Tuning a helical minibinder against the head fiber protein

This site on the head fiber protein poses two chemical problems at once: a binder has to cover a greasy helical face, rich in leucine, valine and phenylalanine, while also satisfying an adjoining loop of polar side chains and exposed backbone.

Target sequence: MSYNTKNYTEQGGEKTVIGGVLEIKEGASVMGLPVAENQADSTATDVAGLVTDFNALLAKLKAAGLMEAD

Starting binder, 91 residues: SSPEEELARALLRMAVAAVRVSLNGMIRAAYAAIASNASRATRKAIVYAILAGMRSIVKTLLTFARDPKDRARLRKLLRKIQKGMEEVANS

The predicted pose of the binder on its target:
Amino acid sequence: MSYNTKNYTEQGGEKTVIGGVLEIKEGASVMGLPVAENQADSTATDVAGLVTDFNALLAKLKAAGLMEAD
Amino acid sequence: SSPEEELARALLRMAVAAVRVSLNGMIRAAYAAIASNASRATRKAIVYAILAGMRSIVKTLLTFARDPKDRARLRKLLRKIQKGMEEVANS
């Protein structure tokens, strides 16, 4: 079996490789993946708490793919 | 010494409270961008603006923070924000 594309499913269907782009169009559903949850409002009262909440926001932006090269 | 430290801590508490309000607005803006059907380029522009706002806020907190641990936390966060802005600009 030749794997000359970036996106392919291995024989038997148990593994799909996404080496390129996977587009999820409007109206499509994705199941079995963690859904990104809204970050709750910060209730921090000190610098350490604010930094924690800033880092949480940065992590959500990275998880959404908005802070990586692709 | 002690009265000056008390004033500095009070000013920092006030700054933290004001910053918290701004952070909550940025959290909402980030979620709107993530959930939107706008182009990836448009969503990245919004994220870049949010990161610029975060950078400004962290720099402001550094003018009030006196505790070396707090200043170290803020400087580390500032580096993360700046790196994130570079990554968005290069994508």

All structures here are computed, and every verdict on binding comes from a prediction, not a measurement. Each design is made from the best so far, the incumbent, and its mutations carry forward only if it takes over. Mutations always refer to the binder.

1. V19R/R20K. In binder helix 1, Val19 rests on target Leu50 and Phe54, while Arg20 lines target Ser42 to Ala44 and hydrogen-bonds to the Ala44 backbone. Relative to the incumbent, the pair makes a poorer predicted binder. No reliable pose emerges. A charge aimed at hydrophobic surface is a plausible cause, though neither mutation is tested alone.

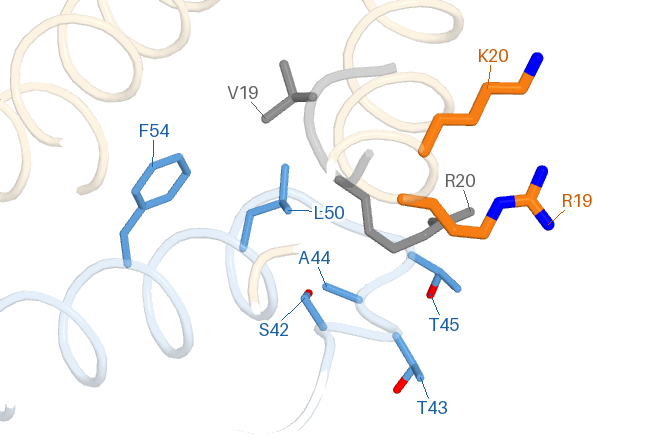
V19R/R20K laid onto the earlier pose near target Ser42, Ala44, Leu50 and Phe54, with old side chains gray, new ones orange and target residues blue. Dashes in these pictures mark polar contacts in a single prediction; a bond that most other predictions lack is treated as absent in the text.

2. R20A/N24D. Like Arg20, binder Asn24 holds the loop, touching target Asp41 and Ser42 and hydrogen-bonding to the Ser42 backbone. I'd call this pair a predicted loser for binding. Its placement is uncertain, but alanine cannot replace arginine's hydrogen bond, and aspartate may repel target Asp41.

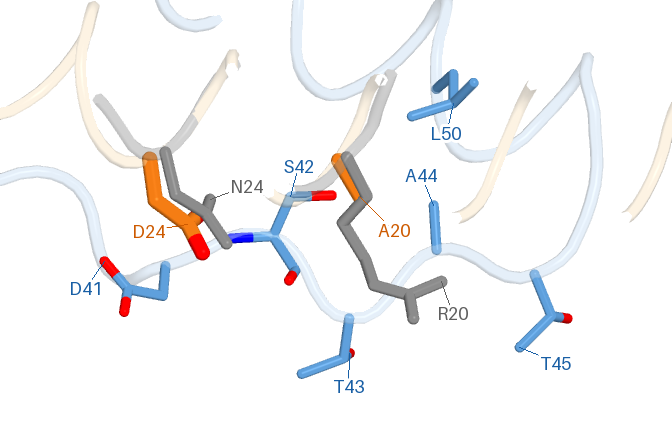
R20A/N24D laid onto the earlier pose, beside target Asp41 through Thr45.

3. M54I. Met54, in binder helix 2, sits against target Phe54 and Leu58. The variant's predicted affinity is lower than the incumbent's. There is no dependable pose to inspect; perhaps beta-branched isoleucine cannot reach where flexible methionine does.

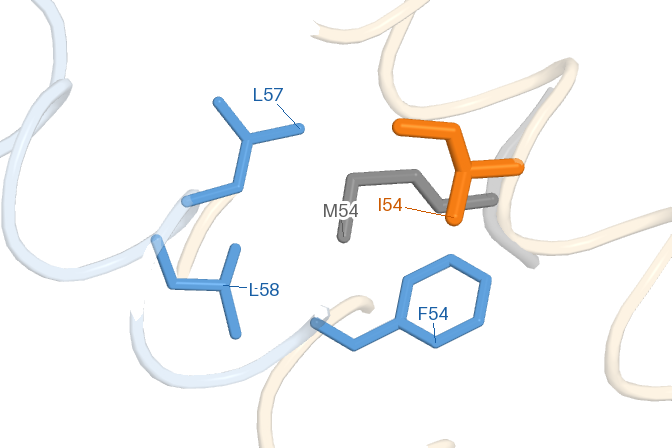
M54I laid onto the earlier pose, with target Phe54, Leu57 and Leu58.

4. N24S. This changes only the binder amide that meets target Asp41 and the Ser42 backbone. Modelled association is disfavored relative to the incumbent. The complex cannot be placed with confidence, but I suspect serine is too short to keep the backbone hydrogen bond.

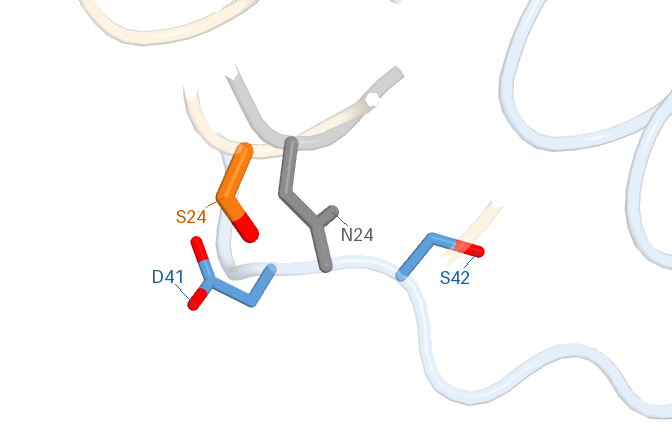
N24S laid onto the earlier pose, with target Asp41 and Ser42.

5. I27L. Ile27, in binder helix 1, spans target Gln39 in the loop and Leu57 in the helix. The prediction flags an affinity loss. No trustworthy pose is available. Since the two side chains are isomers, shape probably matters here beyond hydrophobicity.

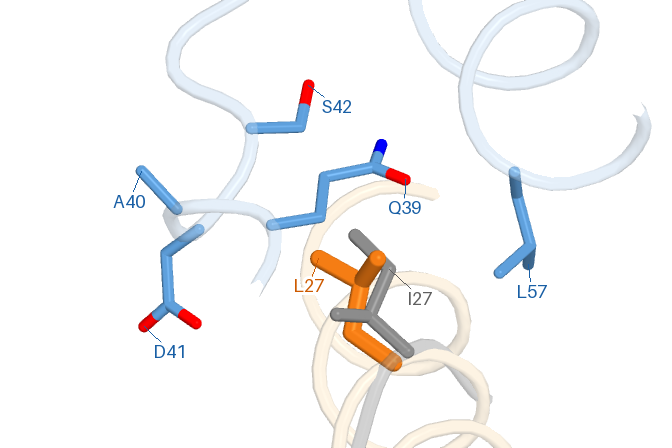
I27L laid onto the earlier pose, near target Gln39 and Leu57.

6. Y31Q. Tyr31, further along binder helix 1, touches target Asn38, Gln39 and Lys60, hydrogen-bonding to the lysine. Predicted binding is enhanced, and this mutant becomes the incumbent. Binder Gln31 still touches Asn38 and Lys60, without that bond. Binder Ile34 and Met54 gain target Lys60 and Leu57 respectively, while binder Arg20 and Leu23 lose some loop packing. A slimmer polar residue may let the helices settle better.

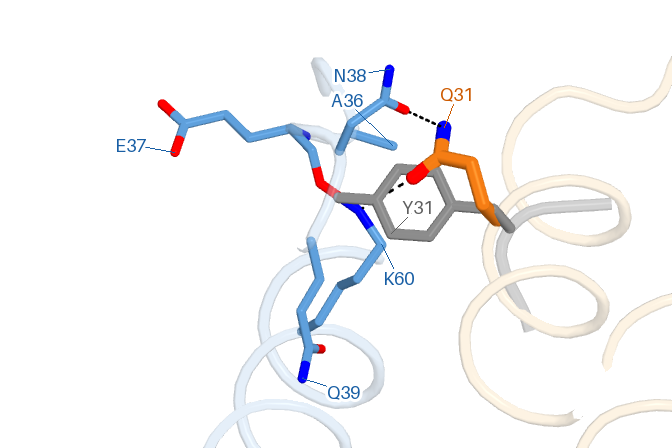
Y31Q with target Asn38, Gln39 and Lys60.

7. M26L/I34Y. In binder helix 1, Met26 grazes target Leu57, and Ile34 contacts target Lys60 and Ala64. The pair makes an equivalent predicted binder, so the incumbent stays. Binder Leu26 remains marginal, and Tyr34 meets target Ala36 and Ala64. Binder Leu51 gains target Leu61 as binder Val88 loses target Met67, which looks like an even trade.

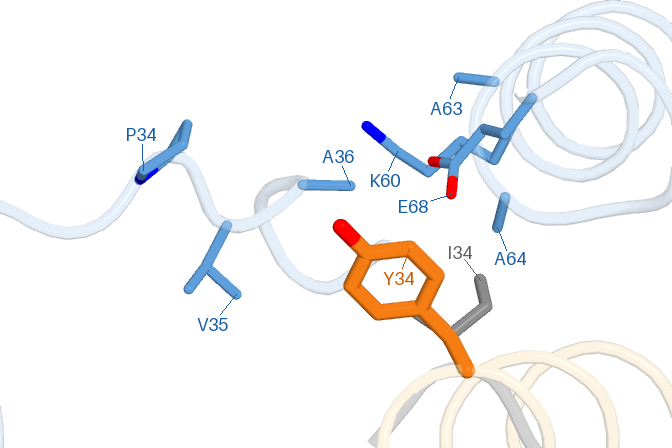
I34Y with target Ala36, Lys60 and Ala64.

8. M54Q/K80E. Binder Met54 now covers target Phe54, Leu57 and Leu58, and Lys80 in binder helix 3 hydrogen-bonds to target Asn55. I'd expect this one to be a loser for binding. Binder Gln54 keeps only Phe54, while Glu80 switches to a salt bridge with target Lys62. Lost leucine packing is the likely cost, consistent with M54I, although K80E may contribute.

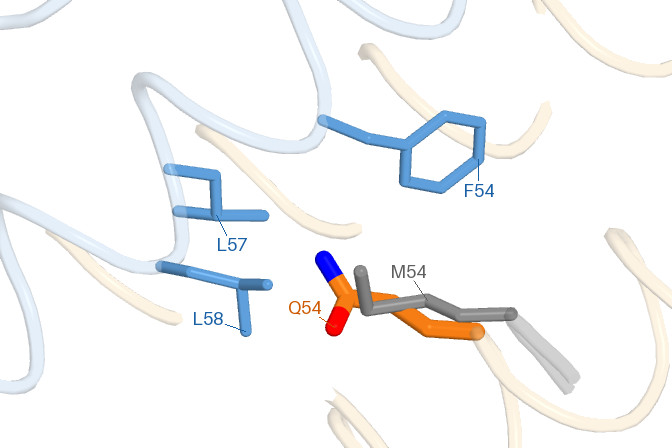
M54Q with target Phe54, Leu57 and Leu58.

9. M26G/V58M. Binder Met26 only brushes target Leu57, and Val58 in binder helix 2 touches target Phe54. Seemingly, the computed affinity is about the same, and the incumbent stays. Both new residues keep those partners. Elsewhere, gains such as binder Ile81 on target Phe54 may offset losses such as binder Val19 leaving that ring.

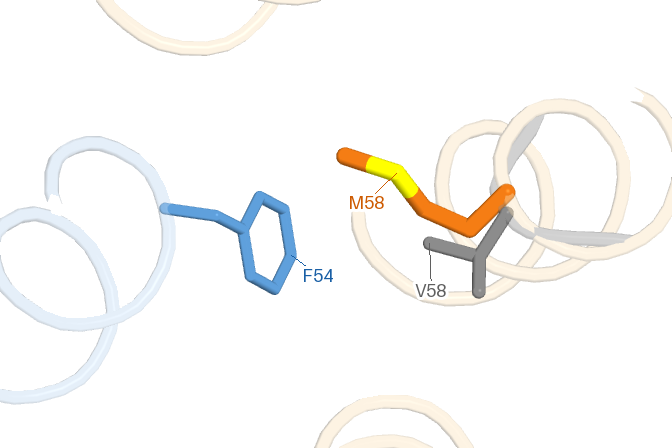
V58M beside target Phe54, with the old binder laid onto the new pose.

10. I27S. Binder Ile27 lies against target Gln39 and Leu57. For the binder carrying serine, predicted association is strongly disfavored relative to the incumbent. Ser27 hardly reaches target Leu57 and Lys60, and binder Gln31 loses target Asn38, though binder Met26 picks up target Phe54. Together with I27L, this suggests a need for both isoleucine's nonpolar bulk and its shape.

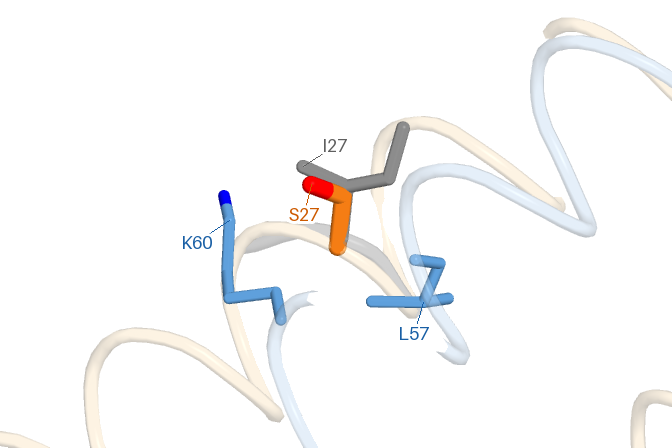
I27S near target Leu57 and Lys60, with the old binder laid onto the new pose.

11. R28N/V47I. Binder Arg28 in helix 1 forms a salt bridge with target Asp41, and binder Val47 in helix 2 contacts target Leu61 and Leu66. The prediction flags a possible no-op for affinity, so neither is kept. Binder Asn28 scarcely meets Asp41, Ile47 retains both leucines, and binder Leu51 gains target Leu61. The bridge seems dispensable, unless the added packing masks its loss.

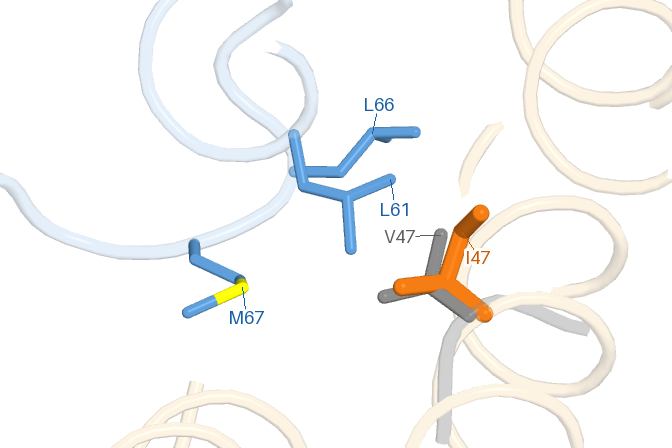
V47I with target Leu61, Leu66 and Met67.

12. L23I/R28K. In binder helix 1, Leu23 leans on target Asp53 and Phe54, and Arg28 pairs with target Asp41. This mutant's predicted binding is diminished. Binder Lys28 keeps the salt bridge, but Ile23 trades Asp53 for target Leu50. Binder Val19 loses target Leu50 and Phe54, and binder Gln31 loses target Asn38. Branching at 23 may disturb the neighboring fit, though it is not isolated.

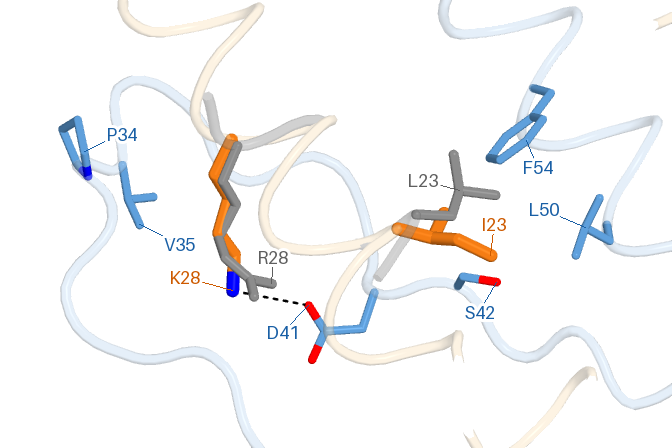
L23I/R28K near target Asp41, Leu50 and Phe54, with the old binder laid onto the new pose.

13. A33L/E87Q. Ala33 in binder helix 1 has no consistent target contact, and Glu87 in binder helix 3 lies near target Glu68. The pair makes a better predicted binder and becomes the incumbent. Binder Leu33 reaches target Leu66, and Gln87 touches and hydrogen-bonds to Glu68. Binder Val47 loses target Leu61, and binder Val88 loses target Met67. New hydrophobic cover, relief of charge repulsion, or both could explain the gain.

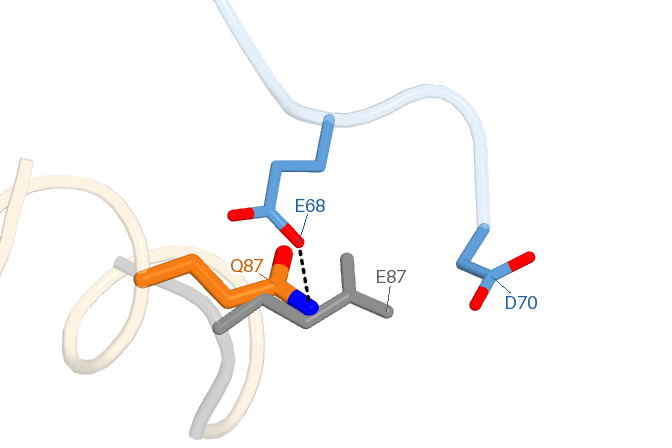
E87Q with target Glu68 and Asp70.

14. Q31Y. In the incumbent, binder Gln31 hydrogen-bonds to the backbone of target Gln39. I'd call the return to tyrosine a predicted loser. The ring lies on target Ala36 and Glu37, without that bond. This agrees with design 6 and suggests that a flexible amide suits the loop better.

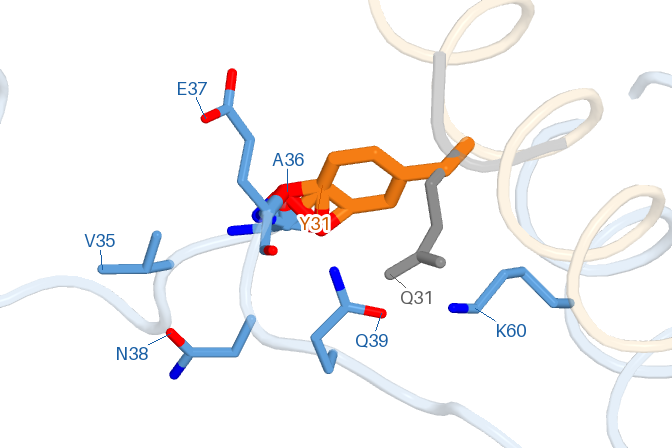
Q31Y with target Ala36, Glu37 and Gln39.

15. Q87R. Binder Gln87 touches and hydrogen-bonds to target Glu68. The variant's modelled affinity appears unchanged, so glutamine stays. Binder Arg87 forms a salt bridge with target Asp70 instead. Near this acidic tail, avoiding negative charge may matter more than which partner is engaged.

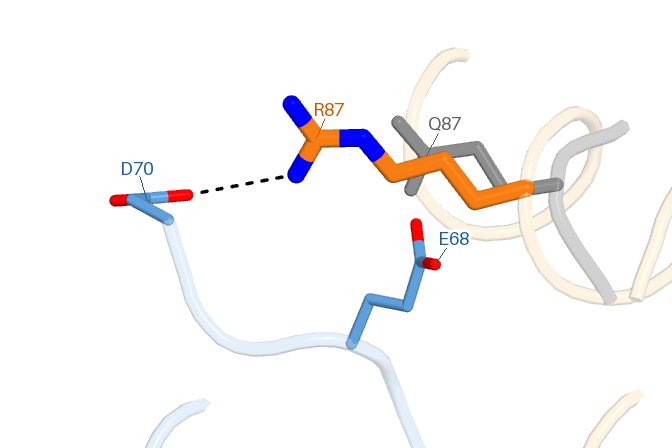
Q87R with target Glu68 and Asp70.

16. V47T/I57D. In binder helix 2, Val47 contacts target Leu66, and Ile57 contacts target Phe54. Predicted association is favored over the incumbent, and both mutations are kept. Binder Thr47 and Asp57 retain the same partners, binder Leu74 gains target Val51, and binder Leu12 loses target Val47. These contacts do not explain why more polar residues would help beside hydrophobic ones.

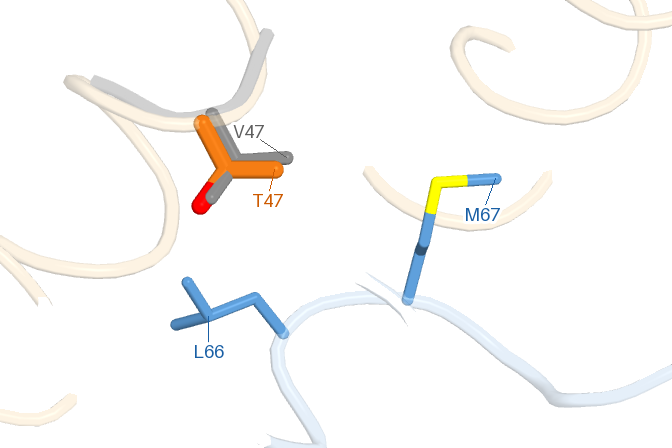
V47T with target Leu66 and Met67.

17. D70M/L77V. In binder helix 3, Asp70 touches target Val47, and Leu77 covers target Val51 and Phe54. The prediction flags an affinity loss. Both replacements keep their partners, but binder Arg73 and Leu74 lose target Val51, despite new packing by binder Leu51, Val58 and Ile81. The shorter valine may shift helix 3, though either mutation could be responsible.

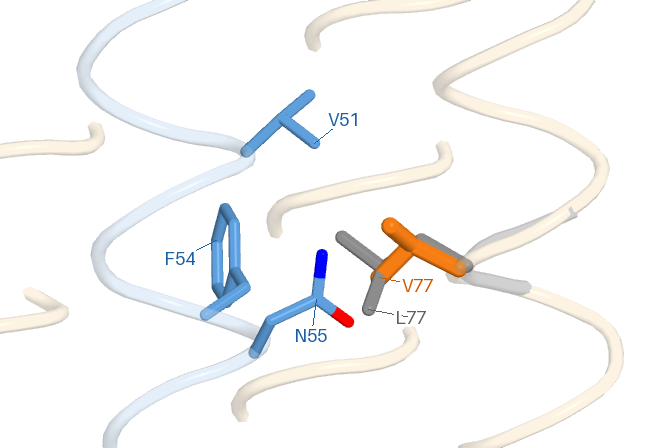
L77V near target Val51, Phe54 and Asn55, with the old binder laid onto the new pose.

The best of the series is design 16, which carries Y31Q/A33L/V47T/I57D/E87Q. It is predicted to bind far better than the start, with a confidently modelled interface.

Its sequence: SSPEEELARALLRMAVAAVRVSLNGMIRAAQALIASNASRATRKAITYAILAGMRSDVKTLLTFARDPKDRARLRKLLRKIQKGMEQVANS

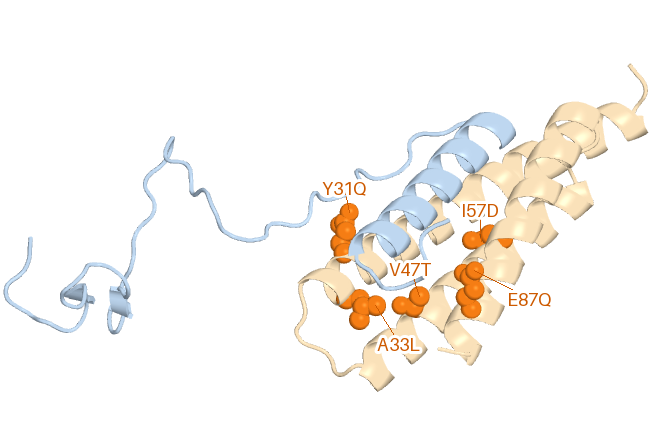
The whole complex, with the target pale blue, the binder pale orange and side chains that differ from the start as orange spheres.

So what does this target want? The predictions favor closely fitted hydrophobic side chains over target Leu50, Val51, Phe54, Leu57 and Leu58, supplied by binder Val19, Leu23, Ile27, Met54 and Leu77. The evidence is cleanest for Ile27 and Met54, where even conservative single swaps fare worse. Along the target loop, they favor side chains that hydrogen-bond to backbone: binder Arg20, Asn24 and Gln31, reaching target Ala44, Ser42 and Gln39 respectively.

At the edges, binder Leu33 on target Leu66 is favored together with a neutral or positive residue at binder position 87. Binder Thr47 and Asp57 are likewise supported only as a pair, while binder positions 26, 28, 34 and 58 look tolerant in the combinations tried. The predictions argue against a small polar residue at binder position 27, tyrosine at 31 and reshaping the central hydrophobic residues. More tentatively, they disfavor a charge at binder position 19 and acidic side chains facing target Asp41 or Glu68.